# Interface substitutions in a minibinder against D-aminoacyl-tRNA deacylase

The starting design was a 91-residue minibinder modelled against D-aminoacyl-tRNA deacylase from Actinomycetota. All structures and binding outcomes described here were computed rather than measured, and should be read as predictions.

Target sequence: MKVVLQRVTDASVNIDSKQISKIGYGLLLLWGVEKGDTEEDAEALSDKISNLRIFSDENNKMNRSIVDIDGEILIVSQFTLNANIKKGNRPSFIDSEDPKRANDLIQVAVERFISKEIKVQTGKFGALMDIQLNNNGPVTIILNSQDSTVS

Starting binder sequence: NDADADIFVAALLYPDKDSPDPDAYILNVELVIDRPDGTGTIPILFLEPSKELTKKLLGTDPDLIDVLYEDGKIYIEFESGERVLIYDFNQ

Folding the sequences together gives this model.
Amino acid sequence: MKVVLQRVTDASVNIDSKQISKIGYGLLLLWGVEKGDTEEDAEALSDKISNLRIFSDENNKMNRSIVDIDGEILIVSQFTLNANIKKGNRPSFIDSEDPKRANDLIQVAVERFISKEIKVQTGKFGALMDIQLNNNGPVTIILNSQDSTVS
Amino acid sequence: NDADADIFVAALLYPDKDSPDPDAYILNVELVIDRPDGTGTIPILFLEPSKELTKKLLGTDPDLIDVLYEDGKIYIEFESGERVLIYDFNQ
């Protein structure tokens, strides 16, 4: 299971030019589910992300988590993370999980973040979406989970 | 225009399990535009390709197919150099 985390000043999901969800200061999570990924993988990544100290404190040091700043999370499913092919060859994504199963595992992550009192928004599964974002920093972090171990 | 942007596009072809047509497929396309100023857009598309295009994609070695983004349009390009327009953001 792979997640690309971006620290944002804002991010939104738009369908037919209508904004359906929006966050302010927080995290955009691009969530890639692979075949064989488990609920435990989603929980482990959610826990790690919740504890990352990547927000500035009063002294401009990155000592605050998303929880410490009362920040928001936007989660979007993205299968391209599973391939990470810079040269445009796409069919290697056959090992991607079924989109419905992928969405179910992302919901596990959503419930885990909600259990930590983090405000969470999602895209609409199967809809034509346009995600707009403003990266804050920039700060971009790639996280992986294998056998419930985050790296 | 996005001349200085980092652009990534990929596609996935899979059967439409919710269609009454057993030969229906979904072409899921993801486009990432990441600009130097920290702004970005991520269009996510669930397209219904023609049966003709579907048959050609299924009959072609995946490693010989490219997905391209040019001038607000997404194309499938085959080894022959043939391009098929699959989406136009300028519509």

The binder's third strand paired through backbone hydrogen bonds with the target strand running from Met129 to Asn135, and binder Leu45, Phe46 and Tyr87 lay against the adjoining target loop, Gly126 to Leu128. The binder's first two strands covered target Gln78, Phe79 and Thr80 and reached target Pro99. Each new design was made from, and compared with, the best one so far, termed the working design.

## The Phe79 patch and the paired strands

The E30D+G40L design was predicted to bind the target worse. Binder Glu30 had rested against target Gln78 to Thr80 and hydrogen-bonded to Phe79 and Thr80, while binder Gly40 had paired with target Leu133. The variant could not be placed reliably on the target. A shorter aspartate may have failed to reach, or leucine may have crowded the paired strands.

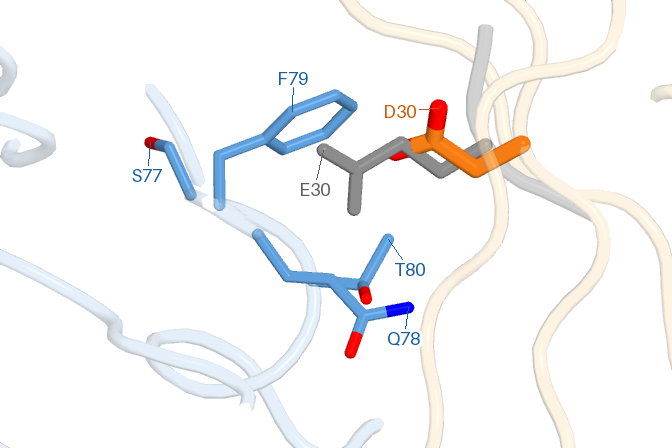
E30D laid onto the earlier pose near target Ser77 to Thr80, with the old side chain gray, the new one orange and target residues blue. These views use one predicted model apiece and draw its polar contacts as dashes; the description keeps to bonds found in a majority of the models.

With E30D+F46I in place, the binder was expected to hold the target more loosely. This design again shortened binder Glu30, and also removed the ring that had lain on target Gly126 and Ala127. No dependable binding arrangement emerged. Branched isoleucine might cover that stretch of backbone less well than a flat ring, but its effect could not be separated from that of E30D.

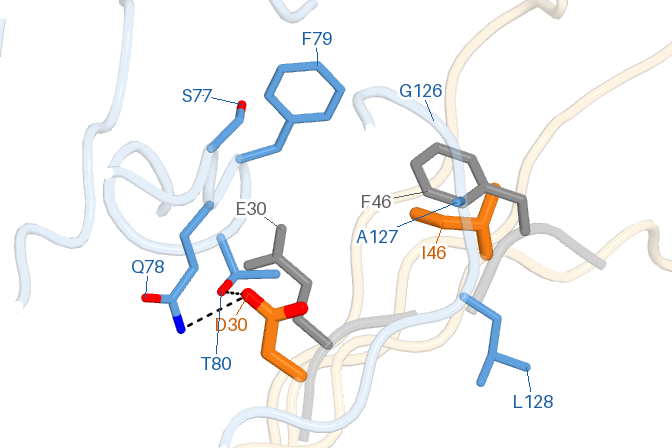
E30D+F46I with target Ser77 to Thr80 and Gly126 to Leu128.

For Y14E+I76M, the prediction was weaker binding. Binder Tyr14 had leaned on target Pro99, whereas binder Ile76 had made no consistent contact with the target. The variant's position was uncertain. Aromatic rings stack well on proline, so glutamate was plausibly a poorer partner, although methionine could also have disturbed the binder's own fold.

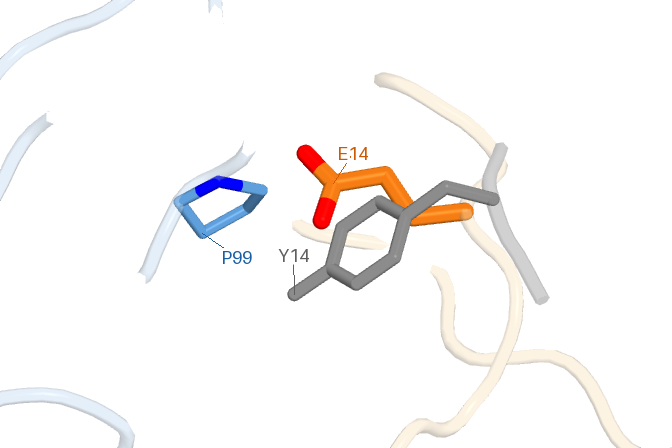
Y14E laid onto the earlier pose beside target Pro99.

The L45Y+F46W design came out as a poorer binder in the prediction. Binder Leu45 had contacted target Leu128, next to where binder Phe46 met target Gly126 and Ala127. Both side chains grew, and the complex was no longer well defined. Their combined bulk may have exceeded what the target loop could accommodate.

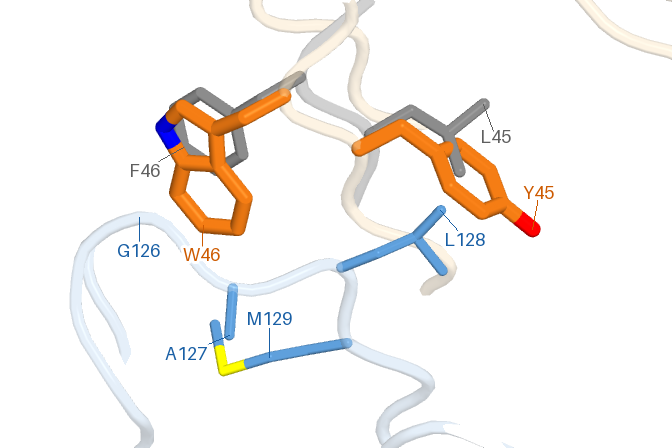
L45Y+F46W beside target Gly126 to Met129.

Once L12M+G40W was introduced, predicted binding weakened. Binder Leu12 had sat against target Phe79, and binder Gly40 had hydrogen-bonded to the backbone of target Leu133. No trustworthy contacts could be assigned afterwards. As with G40L, a large side chain may have interfered with strand pairing, though a cost from the longer methionine remained possible.

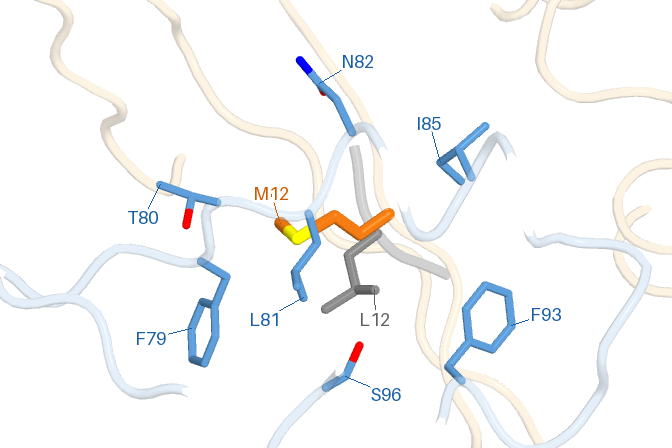
L12M among target residues including Phe79, Thr80 and Phe93.

For E30Y+I44K, the computed verdict was worse binding. The substitutions removed the binder carboxylate at target Phe79 and Thr80 and replaced binder Ile44, which had paired with target Met129 and touched target Ile131. This variant also lacked a reliable placement. Lost hydrogen bonds and a charge introduced at a hydrophobic contact were both reasonable explanations. The starting sequence remained the working design.

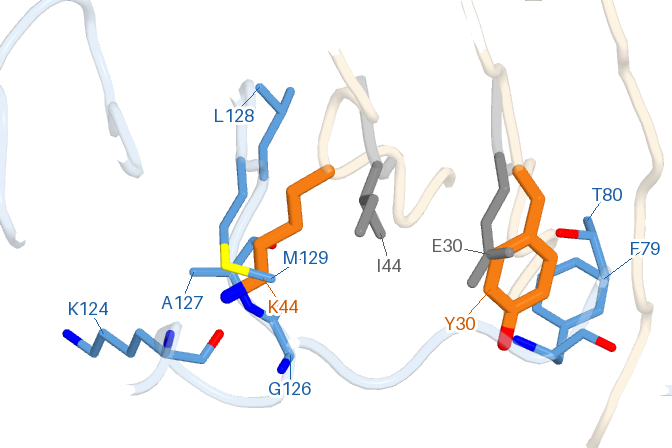
E30Y+I44K laid onto the earlier pose near target Phe79, Thr80 and Gly126 to Met129.

## The Phe125 loop and adjoining strand

The P43K+F46Y design was predicted to bind the target far better. Binder Pro43 had only grazed target Met129 and Asp130, whereas Lys43 formed a salt bridge with target Asp130. The binder's ring at position 46 moved from target Gly126 and Ala127 to Phe125 and Gly126. The whole binder shifted, exchanging the salt bridge from its Lys17 to target Asp98 for one from its Asp18 to target Lys100, and moving its Ala10 from target Thr80 to Phe79.

Proline lacks a backbone amide hydrogen and fits strands poorly, so its removal may have mattered as much as the new charge. Neither substitution was tested alone, and both entered the working design.

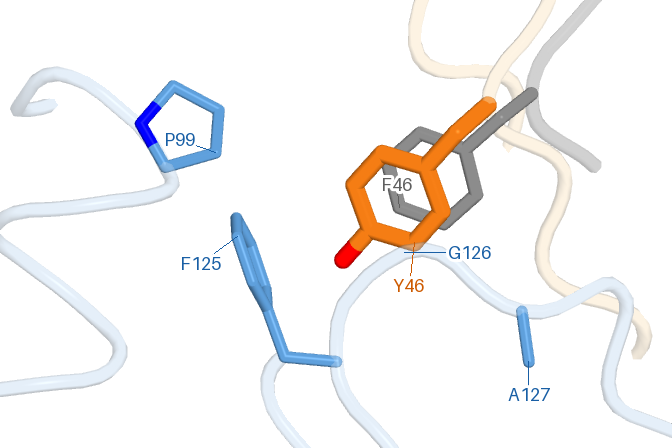
F46Y with target Pro99, Phe125, Gly126 and Ala127.

With Y14L+I42A in place, the binder was predicted to bind far more loosely. Binder Tyr14 had covered target Pro99, and binder Ile42 had nestled against target Leu30 and Ile131 while pairing with the latter's backbone. The variant had no well-supported position. Alanine would leave much of that hydrophobic surface uncovered, and losing the ring at position 14 may have added to the cost.

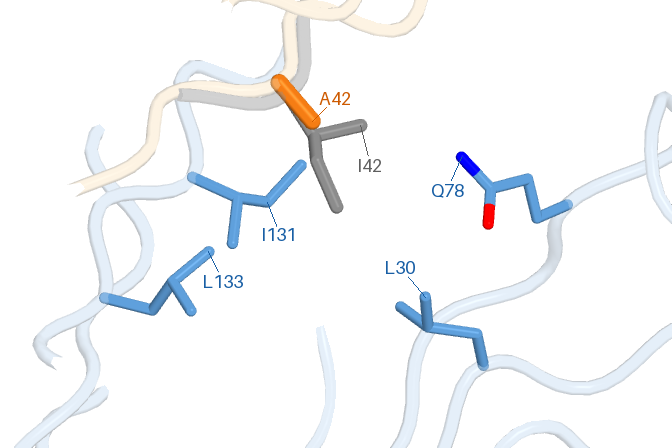
I42A with target Leu30, Gln78, Ile131 and Leu133.

For Y46R+Y87L, the prediction was poorer binding. Binder Arg46 kept the tyrosine's contact with target Gly126 but lost target Phe125. Binder Leu87 scarcely reached target Leu128, against which the original tyrosine had rested. Both changes reduced coverage of this largely nonpolar loop, which probably explained the decline.

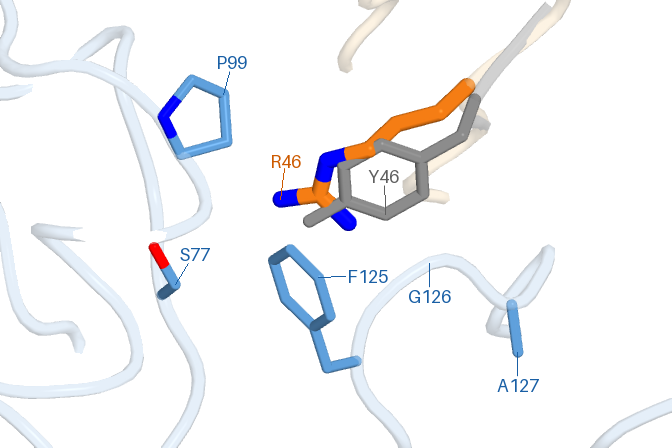
Y46R near target Pro99 and Phe125 to Ala127.

## The Phe93 loop and the surface around Thr80

The L12G+D66E design bound the target better in the prediction. Binder Leu12 had pressed on target Phe79, whereas Gly12 only brushed target Phe79, Phe93 and Ile94. The salt bridge from binder Asp66 to target Arg90 disappeared, and the replacing glutamate made marginal contact with target Ser92.

The gains lay at other positions. Binder Ala11 formed a backbone hydrogen bond with target Ser92, and binder Ala10 settled against target Thr80 and Ser92 while leaving Phe93. Contacts from binder Phe8 to target Thr80 and from binder Asp63 to target Arg90 were lost. Removing the leucine may have let the first strand fit the target loop more closely, although the two substitutions were not separated. Both were carried into the working design.

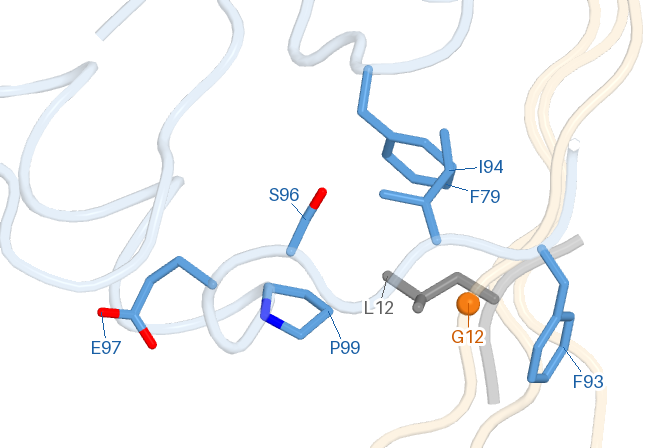
L12G among target residues including Phe79, Phe93 and Ile94.

Once A11W+E30L was introduced, the binder was expected to bind less tightly. Binder Trp11 still touched target Phe93 but lacked the alanine's backbone hydrogen bonds to target Ser92 and Ile94. Binder Leu30 retained only target Gln78, losing Thr80 and Phe79, including the hydrogen bond to the latter's backbone. The binder also shifted. Added hydrophobic bulk apparently did not make up for the lost polar interactions.

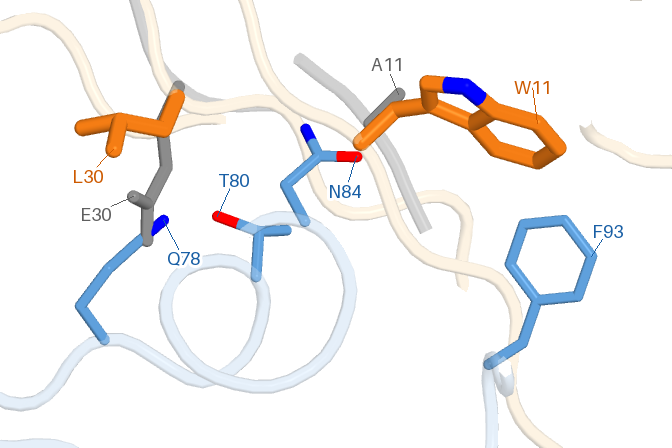
A11W+E30L with the old binder laid onto the new pose, near target Gln78, Thr80, Asn84 and Phe93.

For V32K+E66R, the computed verdict was little difference in binding. Binder Val32 had skimmed target Gln78 and Thr80, while the longer Lys32 hydrogen-bonded to target Gln6 and lay along target Leu30. Binder Arg66 made no lasting contact, where glutamate had just reached target Ser92. The added contacts brought no evident benefit, perhaps because partly burying lysine carries a cost, and the working design was unchanged.

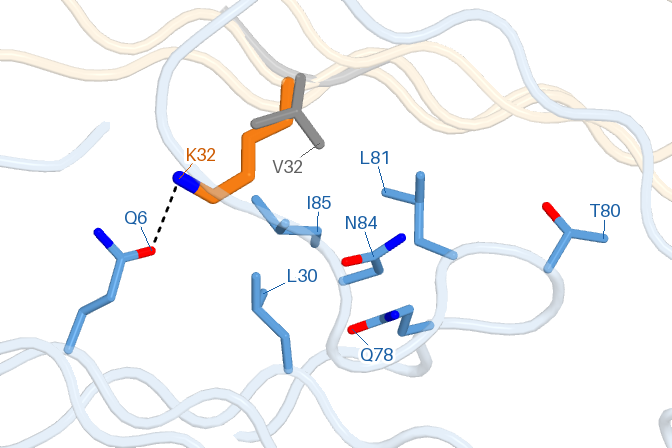
V32K near target Gln6, Leu30, Gln78 and Thr80.

## Along the target strand from Met129 to Asn135

The G38N+Y46F design was predicted to bind about the same. Binder Asn38 preserved the glycine's backbone pairing with target Asn135 and added packing against target Asn135 and Pro138. Binder Phe46 held target Phe125 and Gly126, as tyrosine had, and also reached target Pro99. This suggested that the tyrosine hydroxyl was dispensable, unless the two changes offset each other. Neither was retained.

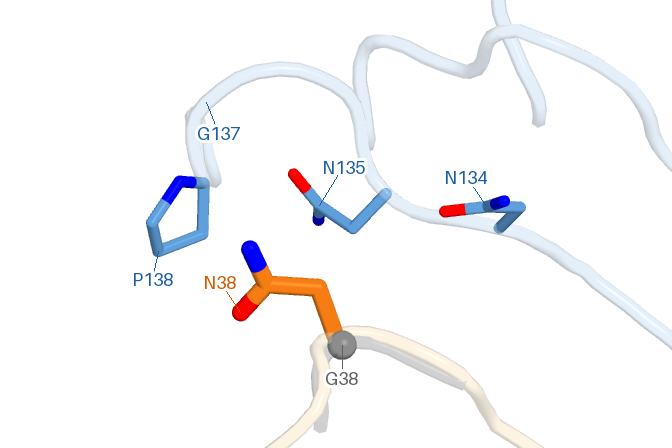
G38N with target Asn134, Asn135, Gly137 and Pro138.

With K43I+L45F in place, modelled binding stayed much as before. Binder Ile43 gave up the salt bridge to target Asp130 and only lightly touched target Leu128 and Met129. Binder Phe45 maintained the leucine's contact with target Leu128, while binder Tyr87 lost its own, and binder Tyr46 traded target Phe125 for Pro99. The salt bridge therefore seemed inessential, consistent with an earlier benefit from removing proline. The working design was kept.

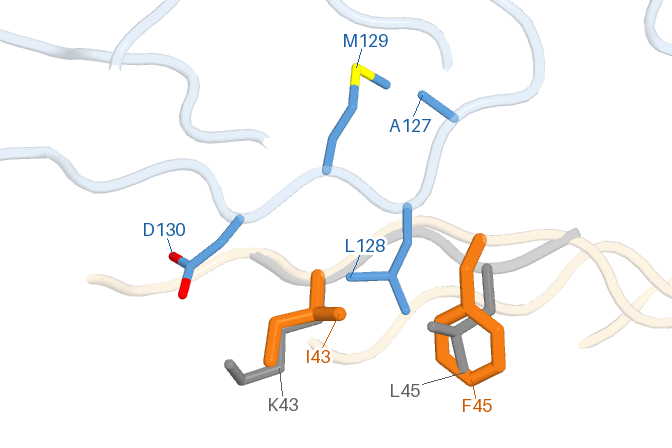
K43I+L45F beside target Ala127 to Asp130.

For F8L+G40D, the prediction was worse binding. Binder Phe8 had rested on target Asn84, but Leu8 made only glancing contact there and at target Thr80. Binder Asp40 kept the backbone pairing with target Leu133, packed against it and hydrogen-bonded to target Asn135. The lost ring contact, or the cost of drawing a carboxylate out of water, may have outweighed those additions.

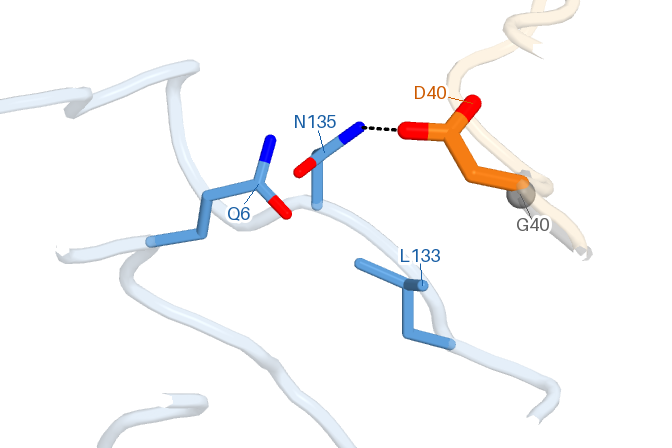
G40D with target Gln6, Leu133 and Asn135.

## The complete interface

The best design carried L12G+P43K+F46Y+D66E. It was predicted to bind far better than the starting design, and its interface was modelled with confidence.

Final binder sequence: NDADADIFVAAGLYPDKDSPDPDAYILNVELVIDRPDGTGTIKILYLEPSKELTKKLLGTDPDLIEVLYEDGKIYIEFESGERVLIYDFNQ

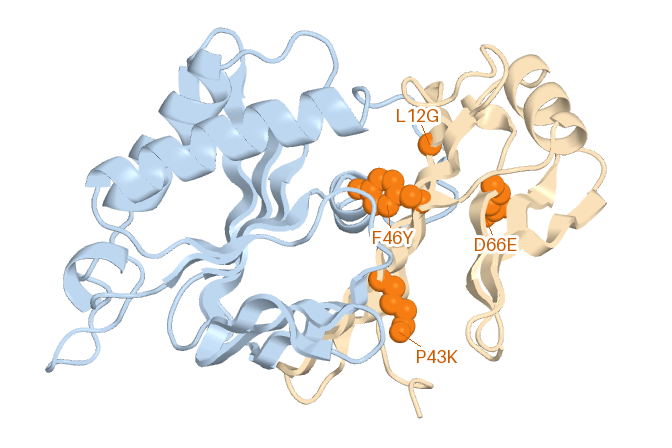
The final complex, with the target pale blue, the binder pale orange and the side chains of L12G+P43K+F46Y+D66E as orange spheres.

The predictions favored a binder that paired its backbone with the target in two regions: binder positions 38 to 44 along target Met129 to Asn135, and binder Ala11 along target Ser92 to Ile94. Small residues at binder positions 10 to 12 suited the latter region, where binder Leu57, Ile65 and Val67 also gathered around target Phe93. The favored binder side chains were hydrophobic at 42 and 44 against target Ile131, glutamate at 30 against the backbone of target Phe79, and tyrosine or phenylalanine at 46 over target Phe125 and Gly126. Aromatic rings were also preferred at binder positions 8, 14 and 87, facing target Asn84, Pro99 and Leu128, respectively. Binder position 43 tolerated lysine or isoleucine.

The predictions argued against proline at binder position 43, replacing its Gly40 or Glu30, shrinking its Ile42, and placing a positive charge at its positions 44 or 46. Because substitutions always came in pairs, these preferences remained inferences. Overall, predicted binding was best served by preserving backbone pairing and nonpolar coverage, while extra side-chain contacts did not reliably help.